# A nanobody against a Woesearchaeota DUF424 protein

The target was a DUF424 domain-containing protein from Candidatus Woesearchaeota, possibly one domain of it, and the binder was a 126-residue nanobody.

Target sequence: MLVVRKISYEHGIILVAADKELLGKRFEEAGLQLDLTSPFYEGAETAESELPSLLKKAYITHLVGKRAVEIAIREGIVDRRNVIEVEGIPHAETVCAEA

Starting nanobody: QVQLVESGGGPVEAGGSLRLSCAASGRTSRILTMAWFRQAPGKEREFLSVLWWPIDTTSIADSVKGRFTMSRDPAKITVYLQMNGLKPEDTAVYYCAAAPRFDPILAVRPPHYDDWGQGTQVTVSS

Predicted complex (target, then binder):
Amino acid sequence: MLVVRKISYEHGIILVAADKELLGKRFEEAGLQLDLTSPFYEGAETAESELPSLLKKAYITHLVGKRAVEIAIREGIVDRRNVIEVEGIPHAETVCAEA
Amino acid sequence: QVQLVESGGGPVEAGGSLRLSCAASGRTSRILTMAWFRQAPGKEREFLSVLWWPIDTTSIADSVKGRFTMSRDPAKITVYLQMNGLKPEDTAVYYCAAAPRFDPILAVRPPHYDDWGQGTQVTVSS
């Protein structure tokens, strides 16, 4: 189960997705902070099966957690080599490349 | 390219207030994040605050929380830093920065930002 926030912006949809079990937790490593107590991650409960279609429509994606990131890797949205971890929690952000 | 111009700096007595402005021009349509940093002589740039433009949300560094407030002009690509209760240790060059990125984790780090202003000097006398 995920939590997903969709934000309409001038250039498209910004999609924020996090694994639900991470909400309310905070991780810190090497000067980076991953803070899921933040309102930044407030969104709707969303089935993992719904995420692929949302990813395809998003201009920007911000993804936190093993489930969200692995789905995005499988969909070809995230390159595994660009994933950043904080205390073992994977995180990725993508921006749609418009030529 | 985005051009950033800071203004509003200058001398001020301890306990006083200043309001800094940062106006963006050029290729501004892709700006997602704007931030304030400062740098005292001989020190590294210090994160002060960030605004995420699409969600109109700000975050303030603990060191200045309660004294500094970041805001924006919704009609322009302009951000402000309201600084109250100024102290001599607030003396620094204040920088505005902008990025086409949305990442709340990396926004405290200077390499997150593509474009920087030339800075405005704030000098707080005791």

Numbering runs sequentially along each chain, without an antibody scheme. The target's site included strand residues I7, Y9, I14, L32, L34, I60, H62, I84, H91, E93 and V95, helical F40, and loop residues H11 and S38. The nanobody met it with all three CDRs.

Every structure and binding change here was computed by a model, and none was measured. Each step mutated the template, meaning the best design so far, and was compared with it.

## CDR2 and CDR3 at the target's strands

Step 1. Upon P54D and F102A, the complex was predicted to form less readily. In the binder's CDR2, P54 had rested on target Y9 and I14, while F102 in CDR3 had covered target I14 and F40. The variant had no reliable pose, so its contacts were unknown. Either the new charge or the missing ring could have suited this nonpolar surface poorly.

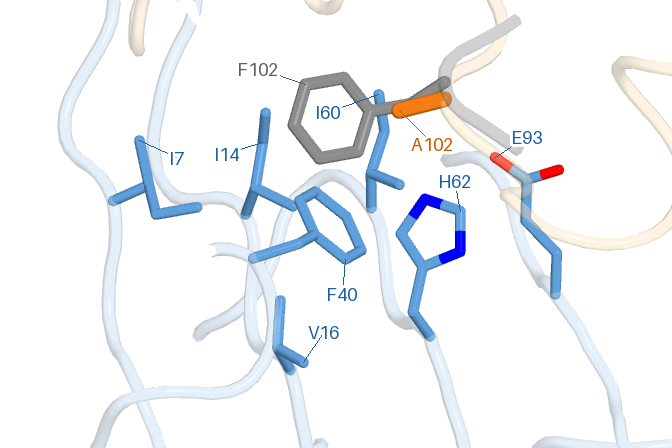
F102A near target I14, F40 and I60, with the old side chain gray, the new one orange and target residues blue. Here and below, any dashes link polar atoms that lie close in one sampled model; the discussion ignores those that don't recur across predictions.

Step 2. Our model suggested that F102N alone hindered recognition of the target. No dependable pose emerged, but a small polar amide was probably a poor replacement for the ring against target I14 and F40.

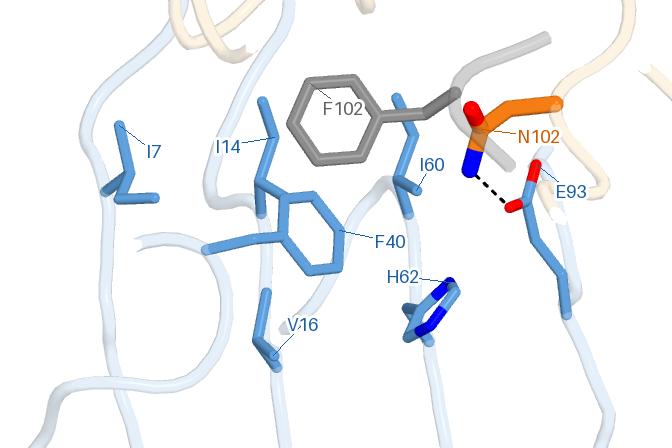
F102N with target I14, F40 and I60.

Step 3. With R109L in CDR3, the complex was expected to be about as stable as before. Leucine kept the arginine's contact with target L32 but lost its hydrogen bond to the backbone of target A30, which therefore seemed dispensable. The mutation was not kept.

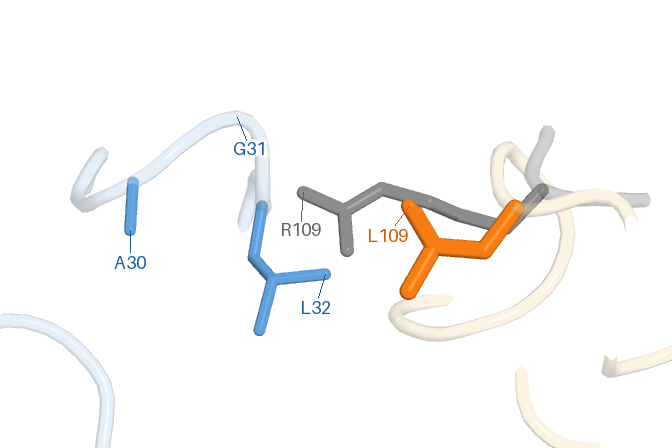
R109L with target A30, G31 and L32.

Step 4. The P54F and D103S variant was predicted to lose affinity. Binder D103, in CDR3, had hydrogen-bonded to target H91 and, through a backbone bond, to E93, whose negative charge lay close to its own. Serine removed that charge while phenylalanine added bulk where the proline had met target Y9 and I14. Without a trustworthy pose, neither could be singled out.

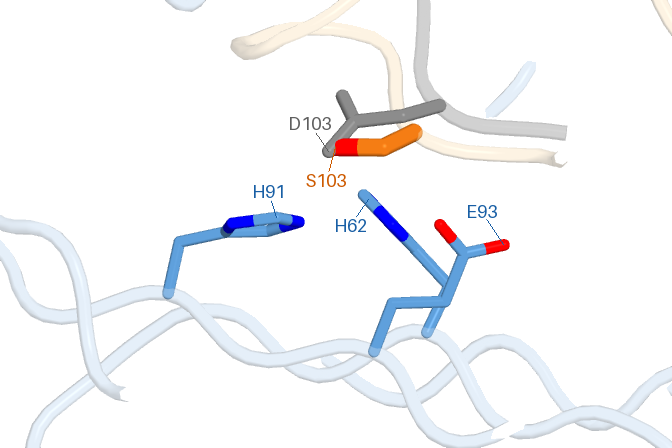
D103S with target H62, H91 and E93.

Step 5. F102N with D103H disfavored binding in the model. The pose was again uncertain. Histidine removed the acid beside target E93, but F102N had already fared poorly alone, so little could be learned about position 103. The starting design remained the template.

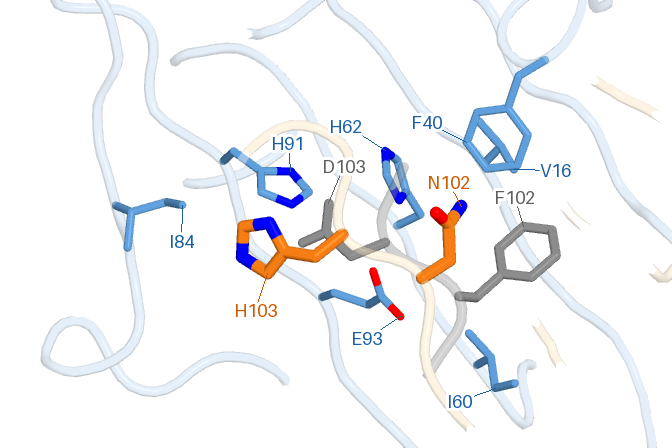
F102N and D103H with target F40, H62, H91 and E93.

## Around target F40, H62 and I60

Step 6. Upon P104Y and I105V in CDR3, the complex was predicted to form more readily, and this became the template. Tyrosine retained the proline's contacts with target F40 and H62 and added a hydrogen bond to S38. Valine still met target L32, L34 and H91. Elsewhere, binder F102 gained contact with target I60 and E93, and binder L32 with V95, while binder I31 lost a backbone hydrogen bond to Y9. A ring with a polar tip plausibly suited this mixed surface, though the two mutations shared the credit.

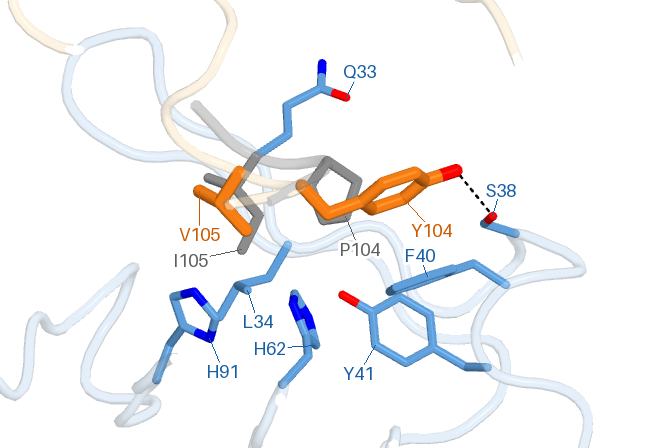
P104Y and I105V with target L34, S38, F40, H62 and H91.

Step 7. The model suggested that F102A, now alone, hindered recognition. Alanine made a backbone hydrogen bond to target E93 but gave up the ring's packing against I14, F40, I60 and E93. Binder W52 picked up target I14 and F40, apparently without compensating. Binder Y104 also lost its bond to target S38, and V105 its contact with target L32.

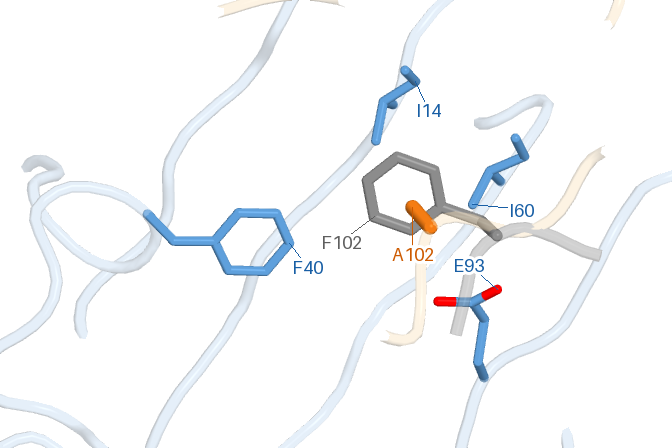
F102A with target I14, F40, I60 and E93.

Step 8. With D103K and Y104T, the complex was expected to be less stable. Lysine replaced the like charge near target E93 and lay against that residue. Threonine still reached target H62 and made a backbone bond to E93, but lost F40 and S38. Removing the ring may have outweighed any electrostatic benefit.

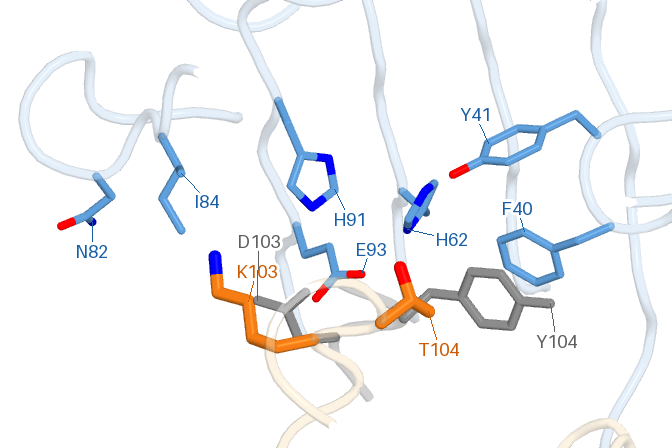
D103K and Y104T with target F40, H62, H91 and E93.

Step 9. The L32A variant, mutated in the binder's CDR1, was predicted to lose affinity. Leucine had lain against target I60 and V95, whereas alanine made no lasting contact, probably being too short to reach them.

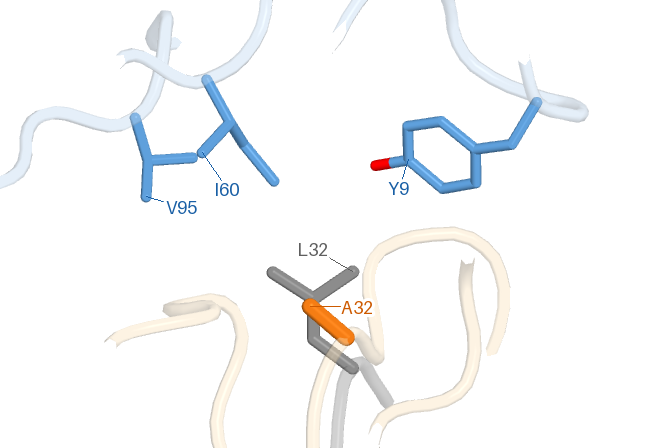
Binder L32A with target Y9, I60 and V95.

Step 10. F102I with V105S disfavored binding in the model, which could not place the variant reliably. The pair removed the ring over target I14, F40 and I60 and put a polar group where valine had met target L32, L34 and H91. Either could have weakened nonpolar packing.

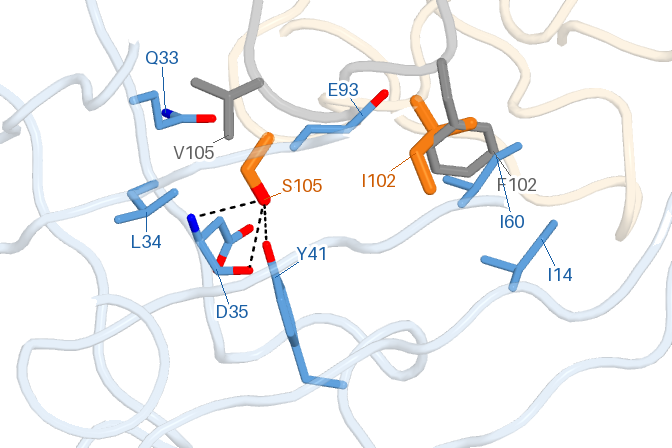
F102I and V105S with target I14, L34 and I60.

## Along CDR3 and its neighboring loops

Step 11. Upon A107Y in CDR3, the complex was predicted to form more readily, and the mutation entered the template. Neither alanine nor tyrosine touched the target consistently, and binder Y104 lost its hydrogen bond to target S38. The contacts did not explain the gain.

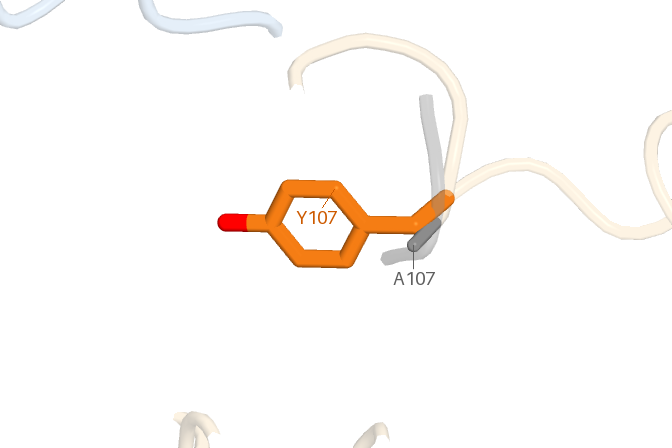
A107Y, with no target residue close enough to be drawn.

Step 12. Our model suggested that I55P with Y104W greatly hindered recognition. In CDR2, I55 had sat against target I7 and F40, while binder Y104 had met F40 and H62. No credible pose remained. Proline may have distorted CDR2, or tryptophan may have been too bulky.

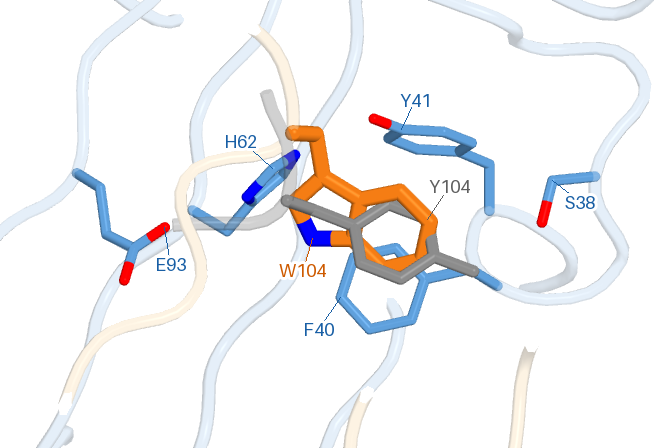
Y104W with target S38, F40 and H62.

Step 13. With Y104F, the complex was expected to be less stable. Phenylalanine kept the contacts with target F40 and H62, but the backbone hydrogen bond to E93 disappeared, and binder R30 gained contact with target E98. The hydroxyl seemed to matter, although its bond to S38 was already absent from the template, leaving the reason unclear.

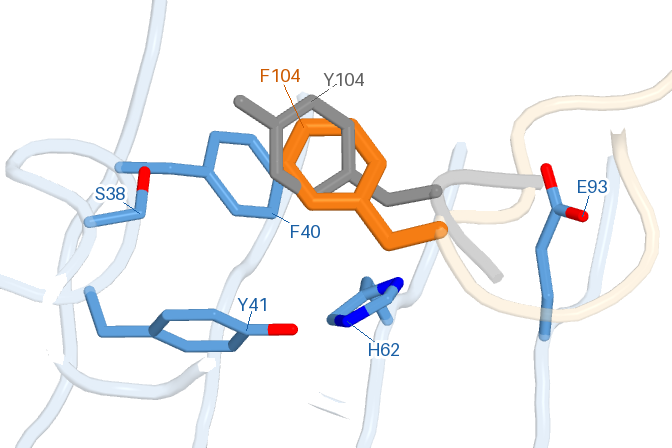
Y104F with target S38, F40, H62 and E93.

Step 14. The F102L and V108I variant was predicted to lose much of its affinity. Leucine kept target I60, exchanged F40 for I14 and made a backbone bond to E93, while binder D103 stopped packing against E93. At CDR3 position 108, valine had grazed target G31 and L32, and isoleucine grazed only G31. These modest shifts did not clearly explain so large a loss.

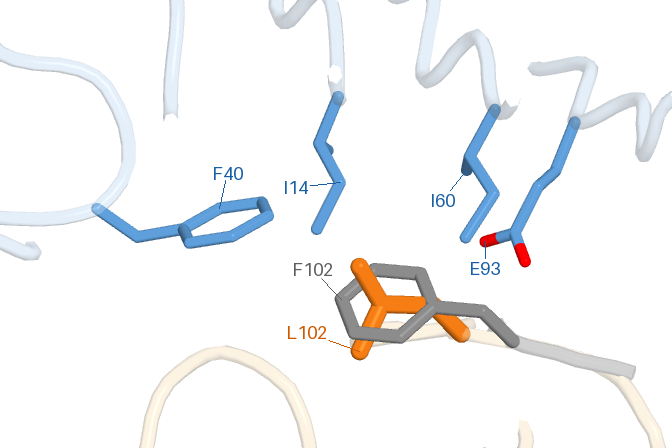
F102L with target I14, F40, I60 and E93.

Step 15. V105S with R109A strongly disfavored binding in the model. Serine hydrogen-bonded to target H91 but lost L32 and L34, and alanine lost both of the arginine's contacts, with target A30 and L32. Binder F102 regained target I14. Since R109L had been tolerated, lost nonpolar contact around target L32 and L34 seemed the likelier cause.

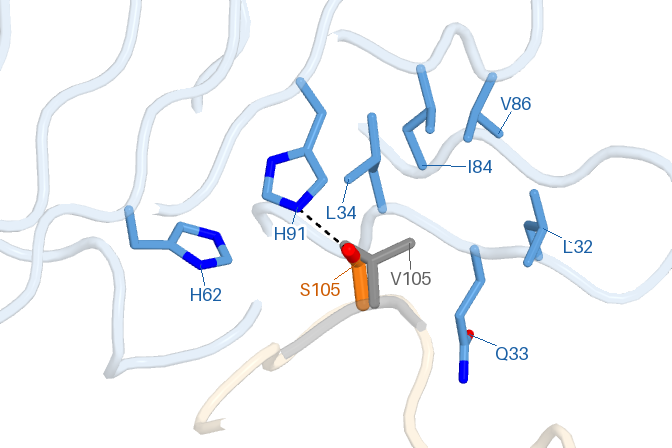
V105S with target L32, L34 and H91.

Step 16. Upon L32Q in the binder, the complex was predicted to form less readily. Leucine had nestled against target Y9 and V95 in this template, whereas glutamine only brushed Y9, Y59, I60 and V95. Together with L32A, this suggested a need for both reach and nonpolar character.

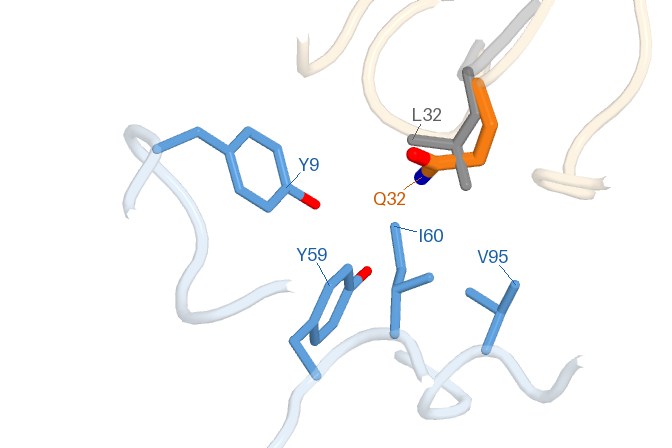
Binder L32Q with target Y9, Y59, I60 and V95.

## Beside target E93

Step 17. Our model suggested that T57S with D103L greatly enhanced recognition, and both joined the template. Position 57, in CDR2, had no persistent target contact before or after. Leucine kept the backbone bond to target E93 and gave up the aspartate's packing there and its bond to H91, but removed the like charge. Relief of repulsion was a plausible cause, though D103L was never tried alone. Earlier replacements of this aspartate may have been masked by their partner mutations.

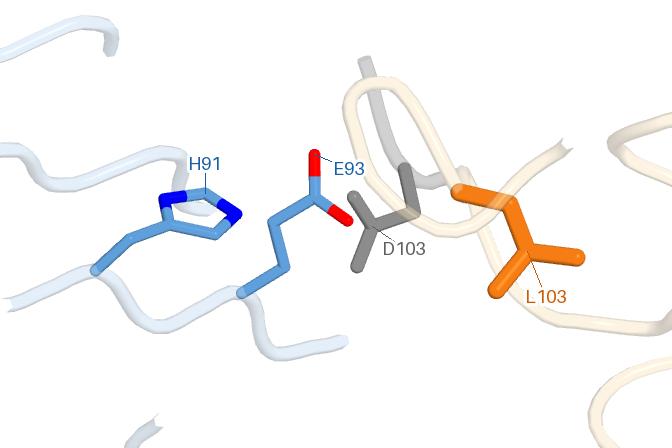
D103L with target H91 and E93.

Step 18. With F102L and Y104F, the complex was expected to be much less stable. Leucine kept target F40 and I60 and added contact with E93, including a backbone bond, while phenylalanine kept all of the tyrosine's contacts. Binder P54 gained target I14, and binder L32 lost V95. The contacts explained little, though the result agreed with the earlier cost of Y104F.

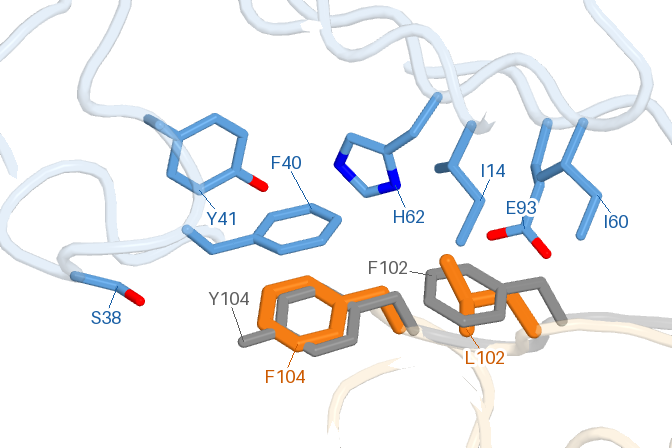
F102L and Y104F with target F40, I60, H62 and E93.

Step 19. The S29P and F102L variant was predicted to keep roughly the template's affinity and was not adopted. In CDR1, serine had only skimmed target H11, whereas proline made a backbone hydrogen bond to it. Leucine preserved contact with target F40 and I60, and binder L32 again lost V95. Either leucine was tolerable at 102 here, or S29P offset its cost.

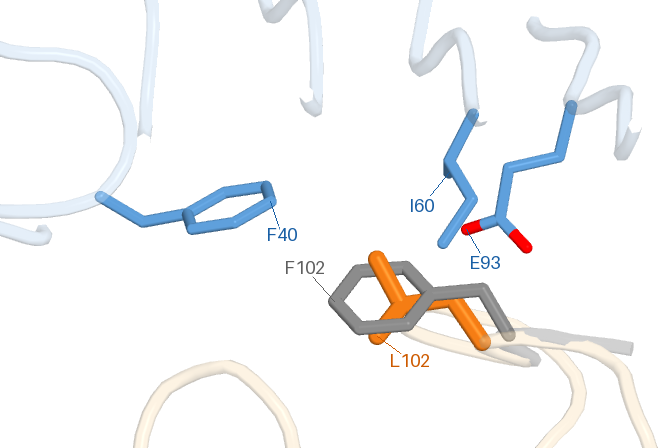
F102L with target F40, I60 and E93.

## The final design and the target's preferences

The best design came from step 17 and carried T57S, D103L, P104Y, I105V and A107Y. It was predicted to bind far better than the start, with a confidently modelled interface.

Final nanobody: QVQLVESGGGPVEAGGSLRLSCAASGRTSRILTMAWFRQAPGKEREFLSVLWWPIDSTSIADSVKGRFTMSRDPAKITVYLQMNGLKPEDTAVYYCAAAPRFLYVLYVRPPHYDDWGQGTQVTVSS

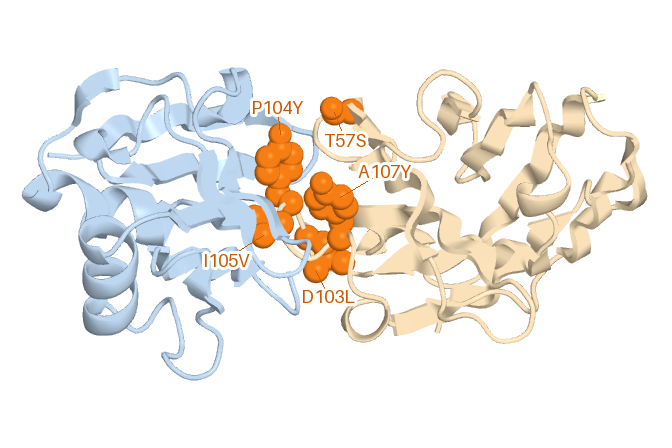
The final complex, with the target pale blue, the binder pale orange and side chains that differ from the start as orange spheres.

The predictions favored a largely nonpolar interface led by CDR3. They preferred phenylalanine at binder position 102, against target F40 and I60, and tyrosine at 104, against F40 and H62. Binder position 105 suited valine against target L34 and H91, and 103 suited an uncharged leucine with a backbone bond to E93, though both arrived with partner mutations. In CDR1, leucine at 32 covered target I60 and V95.

Binder P54 on target Y9, I55 on I7 and F40, and L106 on L32 and I84 completed the surface, but none was tested alone. Binder position 109 accepted arginine or leucine against target L32, and tyrosine at 107 was favored for reasons the contacts did not reveal.

The predictions argued against small or polar side chains at binder positions 32 and 102, against dropping the hydroxyl at 104 and, less certainly, against serine at 105 or an acid beside target E93.